# Antibody Fv variants against ribosomal protein uL24

The target is large ribosomal subunit protein uL24 from Lactobacillus.

Target sequence: MFVKTGDKVKVIAGSEKGKEGTVLSVNVKENRVVVKGVNMIKKATKASASNANGGVVETEGSIHASNVKVIAKAESNKD

Starting Fv, numbered sequentially along each chain: VH: QITLKESGPTLVKPTQTLTLTCTFSGFSLTTEYTGVSWIRQPPGKALEWLASIWLVDDKRYNPSLKSRLTVTKDTSKNQVVLTMTNMDPVDTATYYCARQRGTTLNYWGQGTLVTVSS VL: DIQMTQSPSSLSTSVGDRVTITCRASQDVDKYVAWYQQKPGKAPKLLIYDASKLHSGVASRFSGSGSGTDFTFTISSLQPEDVATYFCQQGLQAPYTFGQGTKLEIK

In silico complex, binder last:
């Protein structure tokens, strides 16, 4: 709910439980977040002459915001 | 003023259980993003993170030591307790508690040297 | 586990010199690196958090930079009271590992 892009979160439930990372994006309507290094999935990419391994790369899939806990805010104040 | 202090035995025999208490003031574990961590440092060696405890009993342990470590808190007394079982001479180190804010250890206790020797 | 490798292990330099210490993470730790100062017989003291942010009360001659895997800690003009061992630490993922330290001395 109060998760924002740039926050550091810990995954507290599900198959990714225990992983920590920065929130890359938030989908407020669906209550989902994308966390760097969490829920890695394969995605098709554009083929190009420069992408010899083209077609499929791994990237972060979304997870439900209820499965994360904020552990540090992106714009944290000094103590 | 934020302060932390470690207390407990300074000499422990192999196989015994070490219990250390961190008593702190100037903050409480009722504040978001605030926790207490335990760190040790063998003489002349690198620091090693042991465990952390946060509000709502969010606990974390160093996986290499997890079976030997327990961290608990008493919020009303501003105390955190570390228990480490089956002590061995290689566990001889200075043990610190520190206030954790987010991802960093911003205030440290003075440390207590624990020697494990028969 | 994420390993943090500091360089150099020790250095000796003169008052007023610029000091640079580096820390490399074995995998991407984003910005989650802290730098600590430890004087003999004393507990570590936080200087820098989130790679580049100065902790409250810390002198402005201390700074940090980096993200991902490569991090740098700098003292712009070394003072006599800066003689200490300096440690980096990653805070991305437990276990929150420290570098082995860099011992700084004055010639």
């Amino acid at each position: 709910m109060f998760v924002k892009t740039g926050d550091k979160v810990k995954v507290i439930a599900g198959s990714e439980k225990g992983k920590e990372g920065t929130v890359l994006s938030v989908n407020v309507k669906e209550n989902r977040v994308v966390v760097k290094g969490v829920n890695m999935i394969k995605k098709a990419t554009k083929a190009s002459a420069s992408n010899a391994n083209g077609g499929v790369v791994e990237t972060e899939g979304s997870i439900h915001a209820s499965n994360v806990k904020v552990i540090a805010k992106a714009e944290s104040n000094k103590d | 003023q934020i302060t932390l202090k470690e207390s407990g035995p300074t000499l422990v025999k192999p196989t015994q259980t070490l219990t250390l208490t961190c008593t702190f003031s100037g903050f409480s574990l009722t504040t978001e993003y605030t926790g207490v961590s335990w760190i040790r440092q063998p003489p002349g060696k690198a620091l090693e993170w042991l465990a952390s405890i946060w509000l709502v009993d969010d606990k974390r342990y160093n996986p290499s030591l997890k079976s030997r470590l327990t961290v608990t808190k008493d919020t009303s007394k501003n105390q955190v307790v570390l228990t480490m079982t089956n002590m061995d001479p290689v566990d001889t180190a200075t043990y610190y508690c520190a206030r954790q804010r987010g991802t960093t250890l911003n205030y440290w206790g003075q440390g207590t040297l624990v020697t494990v020797s028969s | 586990d994420i390993q943090m490798t500091q360089s150099p292990s020790s250095l000796s330099t003169s008052v007023g010199d610029r000091v640079t210490i580096t820390c490399r993470a074995s995998q991407d730790v984003d910005k989650y690196v802290a730098w600590y100062q430890q004087k003999p017989g004393k507990a570590p003291k936080l200087l820098i958090y989130d790679a580049s942010k100065l902790h409250s009360g810390v002198a402005s001659r201390f700074s940090g930079s980096g993200s991902g895997t490569d991090f740098t800690f700098t003292i712009s003009s070394l003072q006599p009271e800066d003689v200490a061992t300096y440690f980096c630490q990653q805070g991305l993922q437990a276990p929150y590992t420290f570098g082995q330290g860099t011992k700084l001395e004055i010639k």

All structures and binding effects here are computed rather than measured, and they may be mistaken.

## The light-chain loops and CDR-H1

The first design makes the replacement light-chain Gln93→Tyr in CDR-L3. The glutamine hydrogen-bonds to the backbone of target Gly18 and Glu20 and rests against Glu20. The predicted outcome for binding is a decline relative to the parent sequence, meaning the best design so far. The variant cannot be placed reliably on the target, but tyrosine probably fails to reproduce the amide's hydrogen bonds.

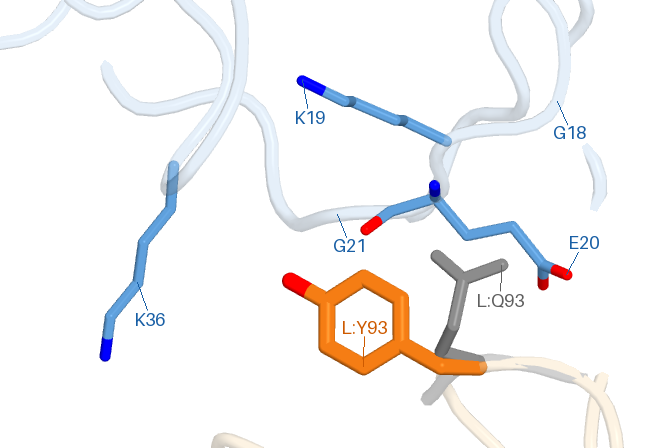
Light-chain Gln93→Tyr is laid onto the parent's pose near target Gly18 to Gly21 and Lys36, with the old side chain gray, the new one orange and target residues blue. These views use one predicted model apiece and draw its polar contacts as dashes; only those that persist from model to model count as bonds in the text.

Light-chain Asp28→Leu changes a CDR-L1 residue that forms a salt bridge with target Lys36. Carrying it, the binder is expected to attach less firmly. No dependable structure emerges, and the likely cost is the lost charge pair, since leucine offers nothing to a lysine's amino group.

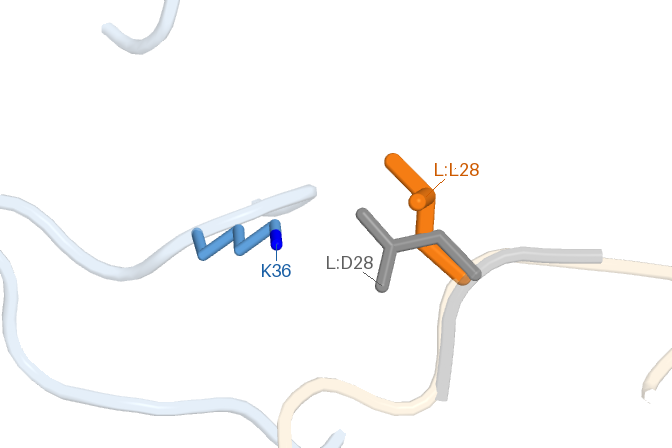
Light-chain Asp28→Leu is laid onto the parent's pose beside target Lys36.

The next design is heavy-chain Tyr33→Arg + light-chain Ala94→Asp. The tyrosine lies against target Val70, Ile71 and Lys73, while the alanine's backbone hydrogen-bonds to target Glu20. Predicted binding suffers, and the new contacts are uncertain. Arginine could be repelled by target Lys73 and aspartate by target Glu20, but neither replacement is tested alone.

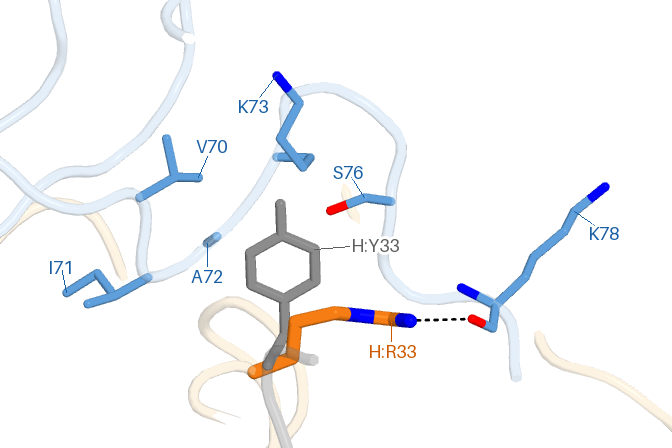
Heavy-chain Tyr33→Arg appears with target Val70 to Lys73, Ser76 and Lys78.

## Heavy-chain CDR-H2 and CDR-H3

In heavy-chain Trp54→Glu + Gly102→Ala, the old tryptophan has no consistent target contact and the glycine only grazes target Ile71 and Ala72. With this pair, modelled binding comes out stronger than for the parent sequence, and both replacements are carried forward.

Heavy-chain Glu54 just reaches target Lys69, the alanine keeps the glycine's faint contacts, and heavy-chain Thr103 stops resting on target Lys8. Exchanging an idle aromatic ring for an acid near a lysine may help, as may stiffening CDR-H3 with alanine. Such light contacts do not establish which matters.

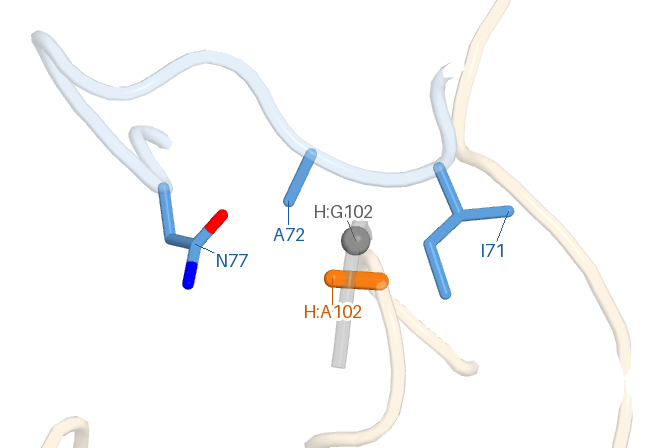
Heavy-chain Gly102→Ala appears with target Ile71, Ala72 and Asn77.

Heavy-chain Asp58→Gln alters a residue that now forms salt bridges with target Lys10 and Lys69. The prediction is that this greatly weakens binding. The variant's placement is unresolved, but because glutamine remains polar, the loss suggests that these lysines need a charged partner.

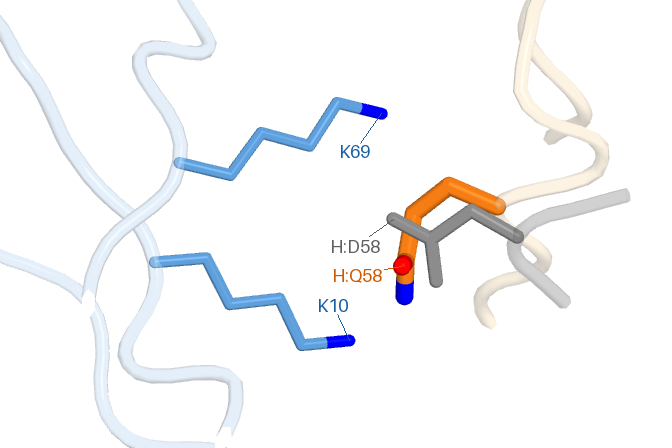
Heavy-chain Asp58→Gln is shown with target Lys10 and Lys69.

## The light chain along target Lys8, Glu20 and Thr22

Light-chain Gln93→Phe replaces the amide that bonds to the backbone of target Gly18 and Glu20. The computed outcome for binding is a steep decline, with no trustworthy bound structure. Phenylalanine has no polar side-chain atoms, so it presumably leaves those backbone groups without a partner.

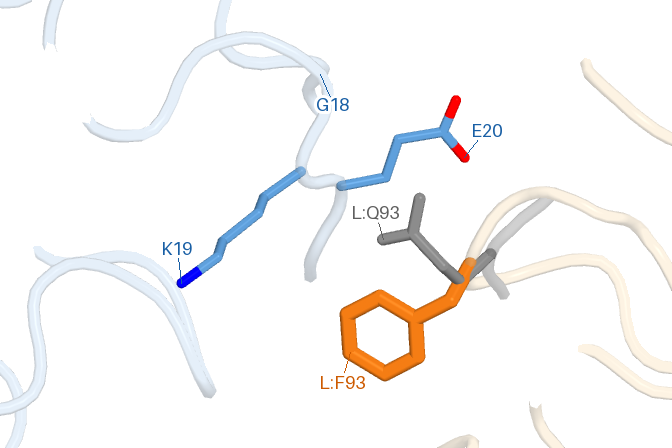
Light-chain Gln93→Phe is shown with target Gly18, Lys19 and Glu20.

Light-chain Gln93→Asp puts a short acid in place of the same backbone-binding glutamine. Carrying it, the binder is predicted to attach far less firmly. Its contacts cannot be assigned, but aspartate has less reach, lacks a side-chain hydrogen-bond donor and brings negative charge toward target Glu20. Polarity alone seems insufficient here.

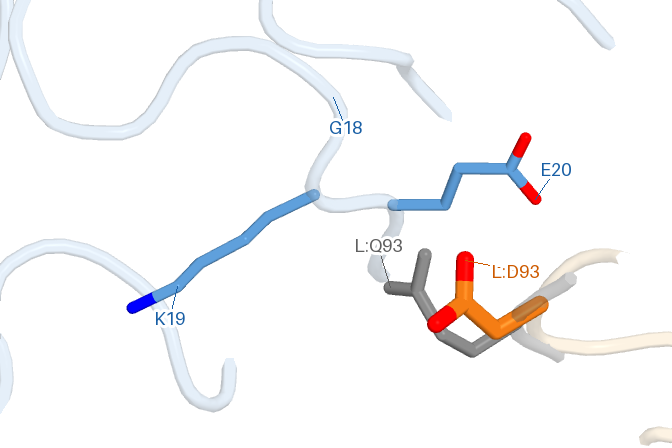
Light-chain Gln93→Asp is shown with target Gly18, Lys19 and Glu20.

Light-chain Tyr32→Lys removes a CDR-L1 residue that lies against target Lys8 and hydrogen-bonds to target Thr22. Modelled binding suffers badly, and no clear binding geometry results. An aromatic ring suits the hydrocarbon stem of a lysine, whereas a second lysine probably repels it and gives up the bond to the threonine.

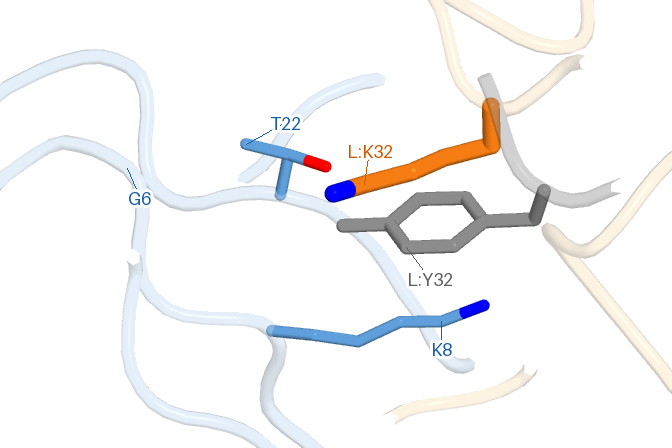
Light-chain Tyr32→Lys appears with target Gly6, Lys8 and Thr22.

Light-chain Asp30→His + Gln93→Ala changes both an aspartate that hydrogen-bonds to target Thr22 and the glutamine that holds the target backbone. With these replacements, predicted binding comes out far weaker than for the parent sequence. The complex is too uncertain to interpret. Losing the glutamine fits the earlier results at that position, although the histidine may also contribute.

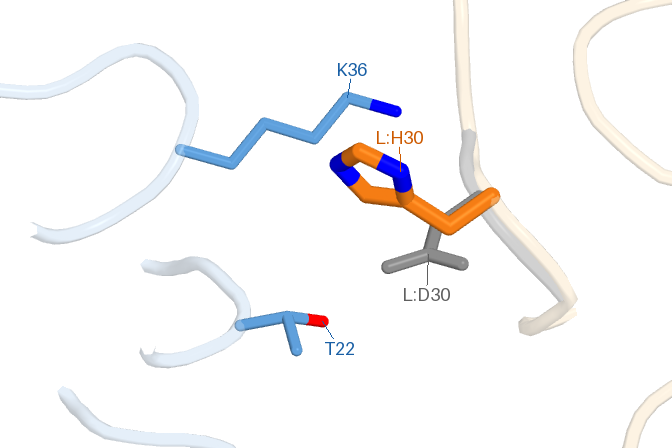
Light-chain Asp30→His is laid onto the parent's pose near target Thr22 and Lys36.

Light-chain Leu92→Phe enlarges a CDR-L3 residue whose backbone hydrogen-bonds to target Lys8. The expectation from modelling is that this weakens binding. There is no reliable structure, and the old contact does not explain the result, because phenylalanine has the same backbone. The ring might crowd its neighbors or shift the loop.

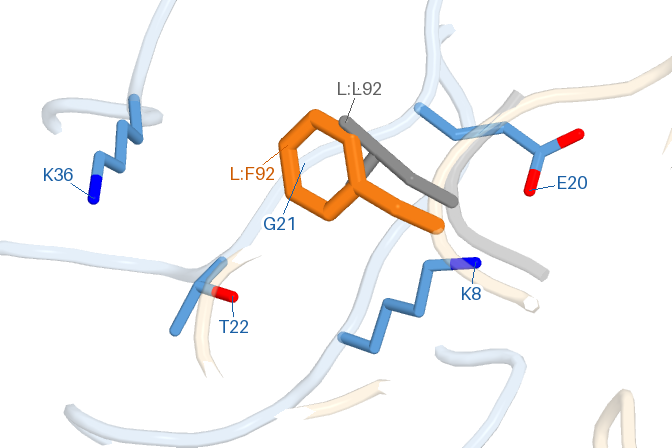
Light-chain Leu92→Phe appears with target Lys8, Glu20, Gly21, Thr22 and Lys36.

## Both chains around the target's lysines

Heavy-chain Arg60→Glu reverses a charge in CDR-H2. The arginine forms a salt bridge with target Glu20 but also sits near the like charge of target Lys10. The predicted outcome for binding is a large decline. Although the new arrangement is unknown, turning attraction to Glu20 into repulsion probably outweighs any relief near Lys10.

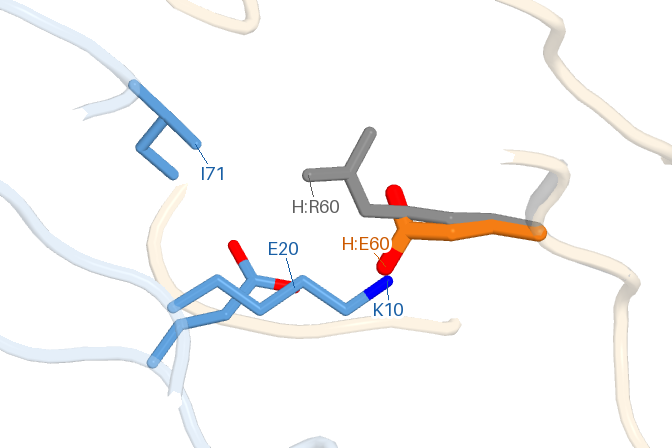
Heavy-chain Arg60→Glu is laid onto the parent's pose near target Lys10, Glu20 and Ile71.

Light-chain Gly91→Ser adds a small side chain where the CDR-L3 backbone hydrogen-bonds to target Lys8. Carrying it, the binder is expected to attach more firmly, and the serine joins the parent sequence. The backbone bond persists, and heavy-chain Thr103 gains a hydrogen bond to the same lysine. Serine may act indirectly, restricting a flexible loop and helping to organize the site.

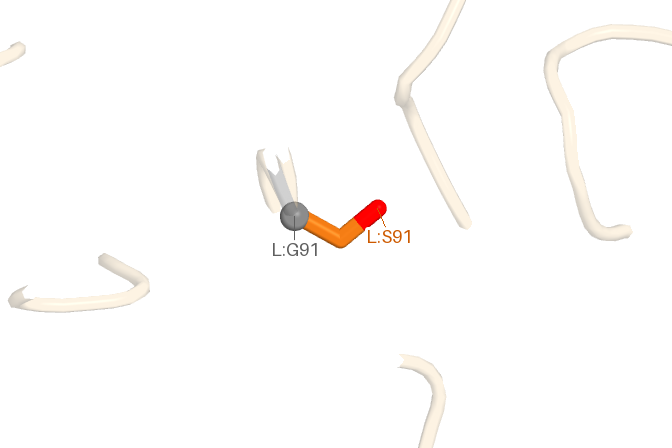
Light-chain Gly91→Ser is shown with no target residue close enough to be drawn.

In light-chain Asp50→Arg + Ser91→Asp, the original CDR-L2 aspartate only brushes target Asn77, while the serine makes the backbone bond to target Lys8. Computed binding suffers, so the parent sequence stays. Light-chain Asp91 keeps that bond, and Arg50 makes glancing contact with target Lys73, Ala74 and Asn77. The contacts show no clear cause. Arginine near a lysine could be unfavorable, or position 91 could tolerate a charge poorly.

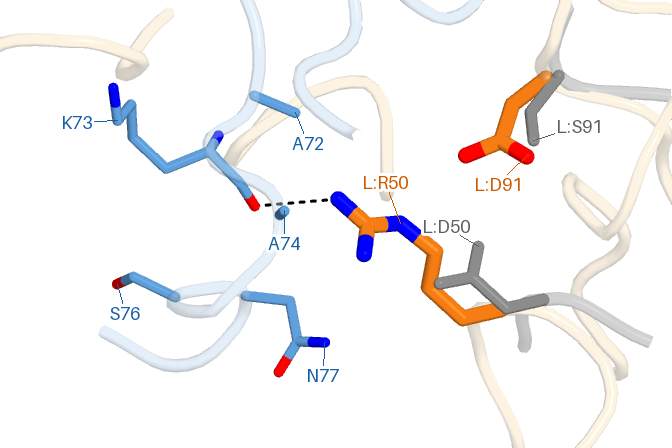
Light-chain Asp50→Arg + Ser91→Asp appears with target Ala72 to Ala74, Ser76 and Asn77.

Light-chain Asp30→Gly changes only the aspartate that hydrogen-bonds to target Thr22. With it, modelled binding comes out much weaker than for the parent sequence, and the binder finds no well-defined position. This shows that the site matters to the prediction in its own right, probably through the hydrogen bond, though glycine may also loosen CDR-L1.

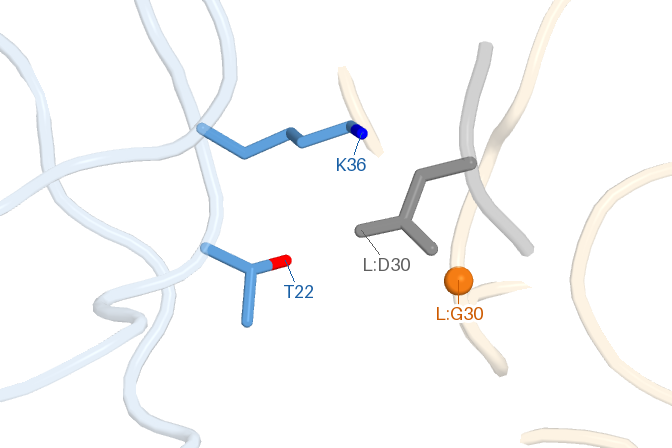
Light-chain Asp30→Gly is shown with target Thr22 and Lys36.

Heavy-chain Val56→Asp changes a CDR-H2 residue that has no lasting contact with the target. The prediction is that this strengthens binding, and the replacement is kept. The aspartate forms a salt bridge with target Lys69. That lysine now also lies near heavy-chain Arg60, but the added attraction apparently outweighs the repulsion.

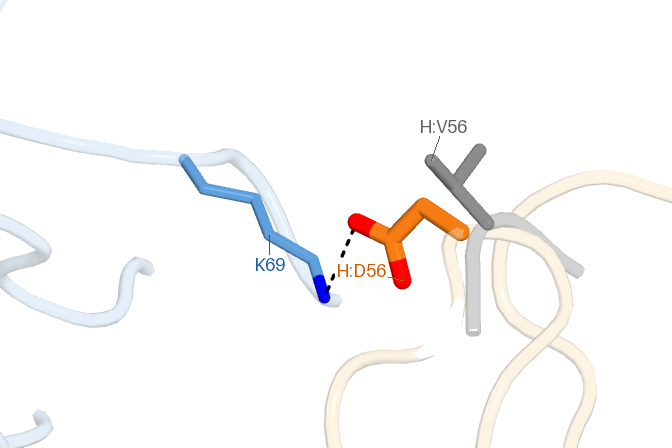
Heavy-chain Val56→Asp is shown with target Lys69.

## The whole interface

The best design in the series carries heavy-chain Trp54→Glu + Val56→Asp + Gly102→Ala and light-chain Gly91→Ser. It is predicted to bind far better than the starting Fv, and its interface is modelled with confidence.

Final sequence: VH: QITLKESGPTLVKPTQTLTLTCTFSGFSLTTEYTGVSWIRQPPGKALEWLASIELDDDKRYNPSLKSRLTVTKDTSKNQVVLTMTNMDPVDTATYYCARQRATTLNYWGQGTLVTVSS VL: DIQMTQSPSSLSTSVGDRVTITCRASQDVDKYVAWYQQKPGKAPKLLIYDASKLHSGVASRFSGSGSGTDFTFTISSLQPEDVATYFCQQSLQAPYTFGQGTKLEIK

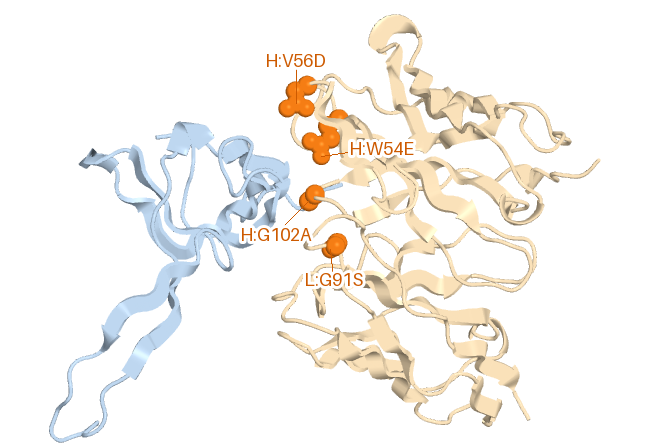
The final complex is shown with the target pale blue, the binder pale orange and the side chains that differ from the start as orange spheres.

On the heavy chain, the predictions favor an acidic CDR-H2. Glu54, Asp56 and Asp58 form salt bridges with target Lys69, and Asp58 also pairs with target Lys10. Position 60 is the exception, where arginine is preferred opposite target Glu20. Heavy-chain Tyr33 provides an aromatic surface against target Val70, Ile71 and Lys73, although positions 33, 54 and 102 are varied only in paired replacements.

On the light chain, they favor an acid at position 28 for target Lys36, Asp30 and Tyr32 as hydrogen-bond partners for target Thr22, and glutamine at 93 for the target backbone. Serine is preferred at 91 and leucine at 92, and their backbones join heavy-chain Thr103 in holding target Lys8. The light-chain Ala94 backbone and Tyr96 bond to target Glu20, while light-chain Tyr49 and Asp50 meet target Asn77.

The predictions disfavor removing established salt bridges or hydrogen bonds, placing aromatic rings at light-chain 92 or 93, and introducing like charges beside target Lys8 or Glu20. They favor keeping this polar network intact and adding negative charge where an otherwise unused position can reach target Lys69.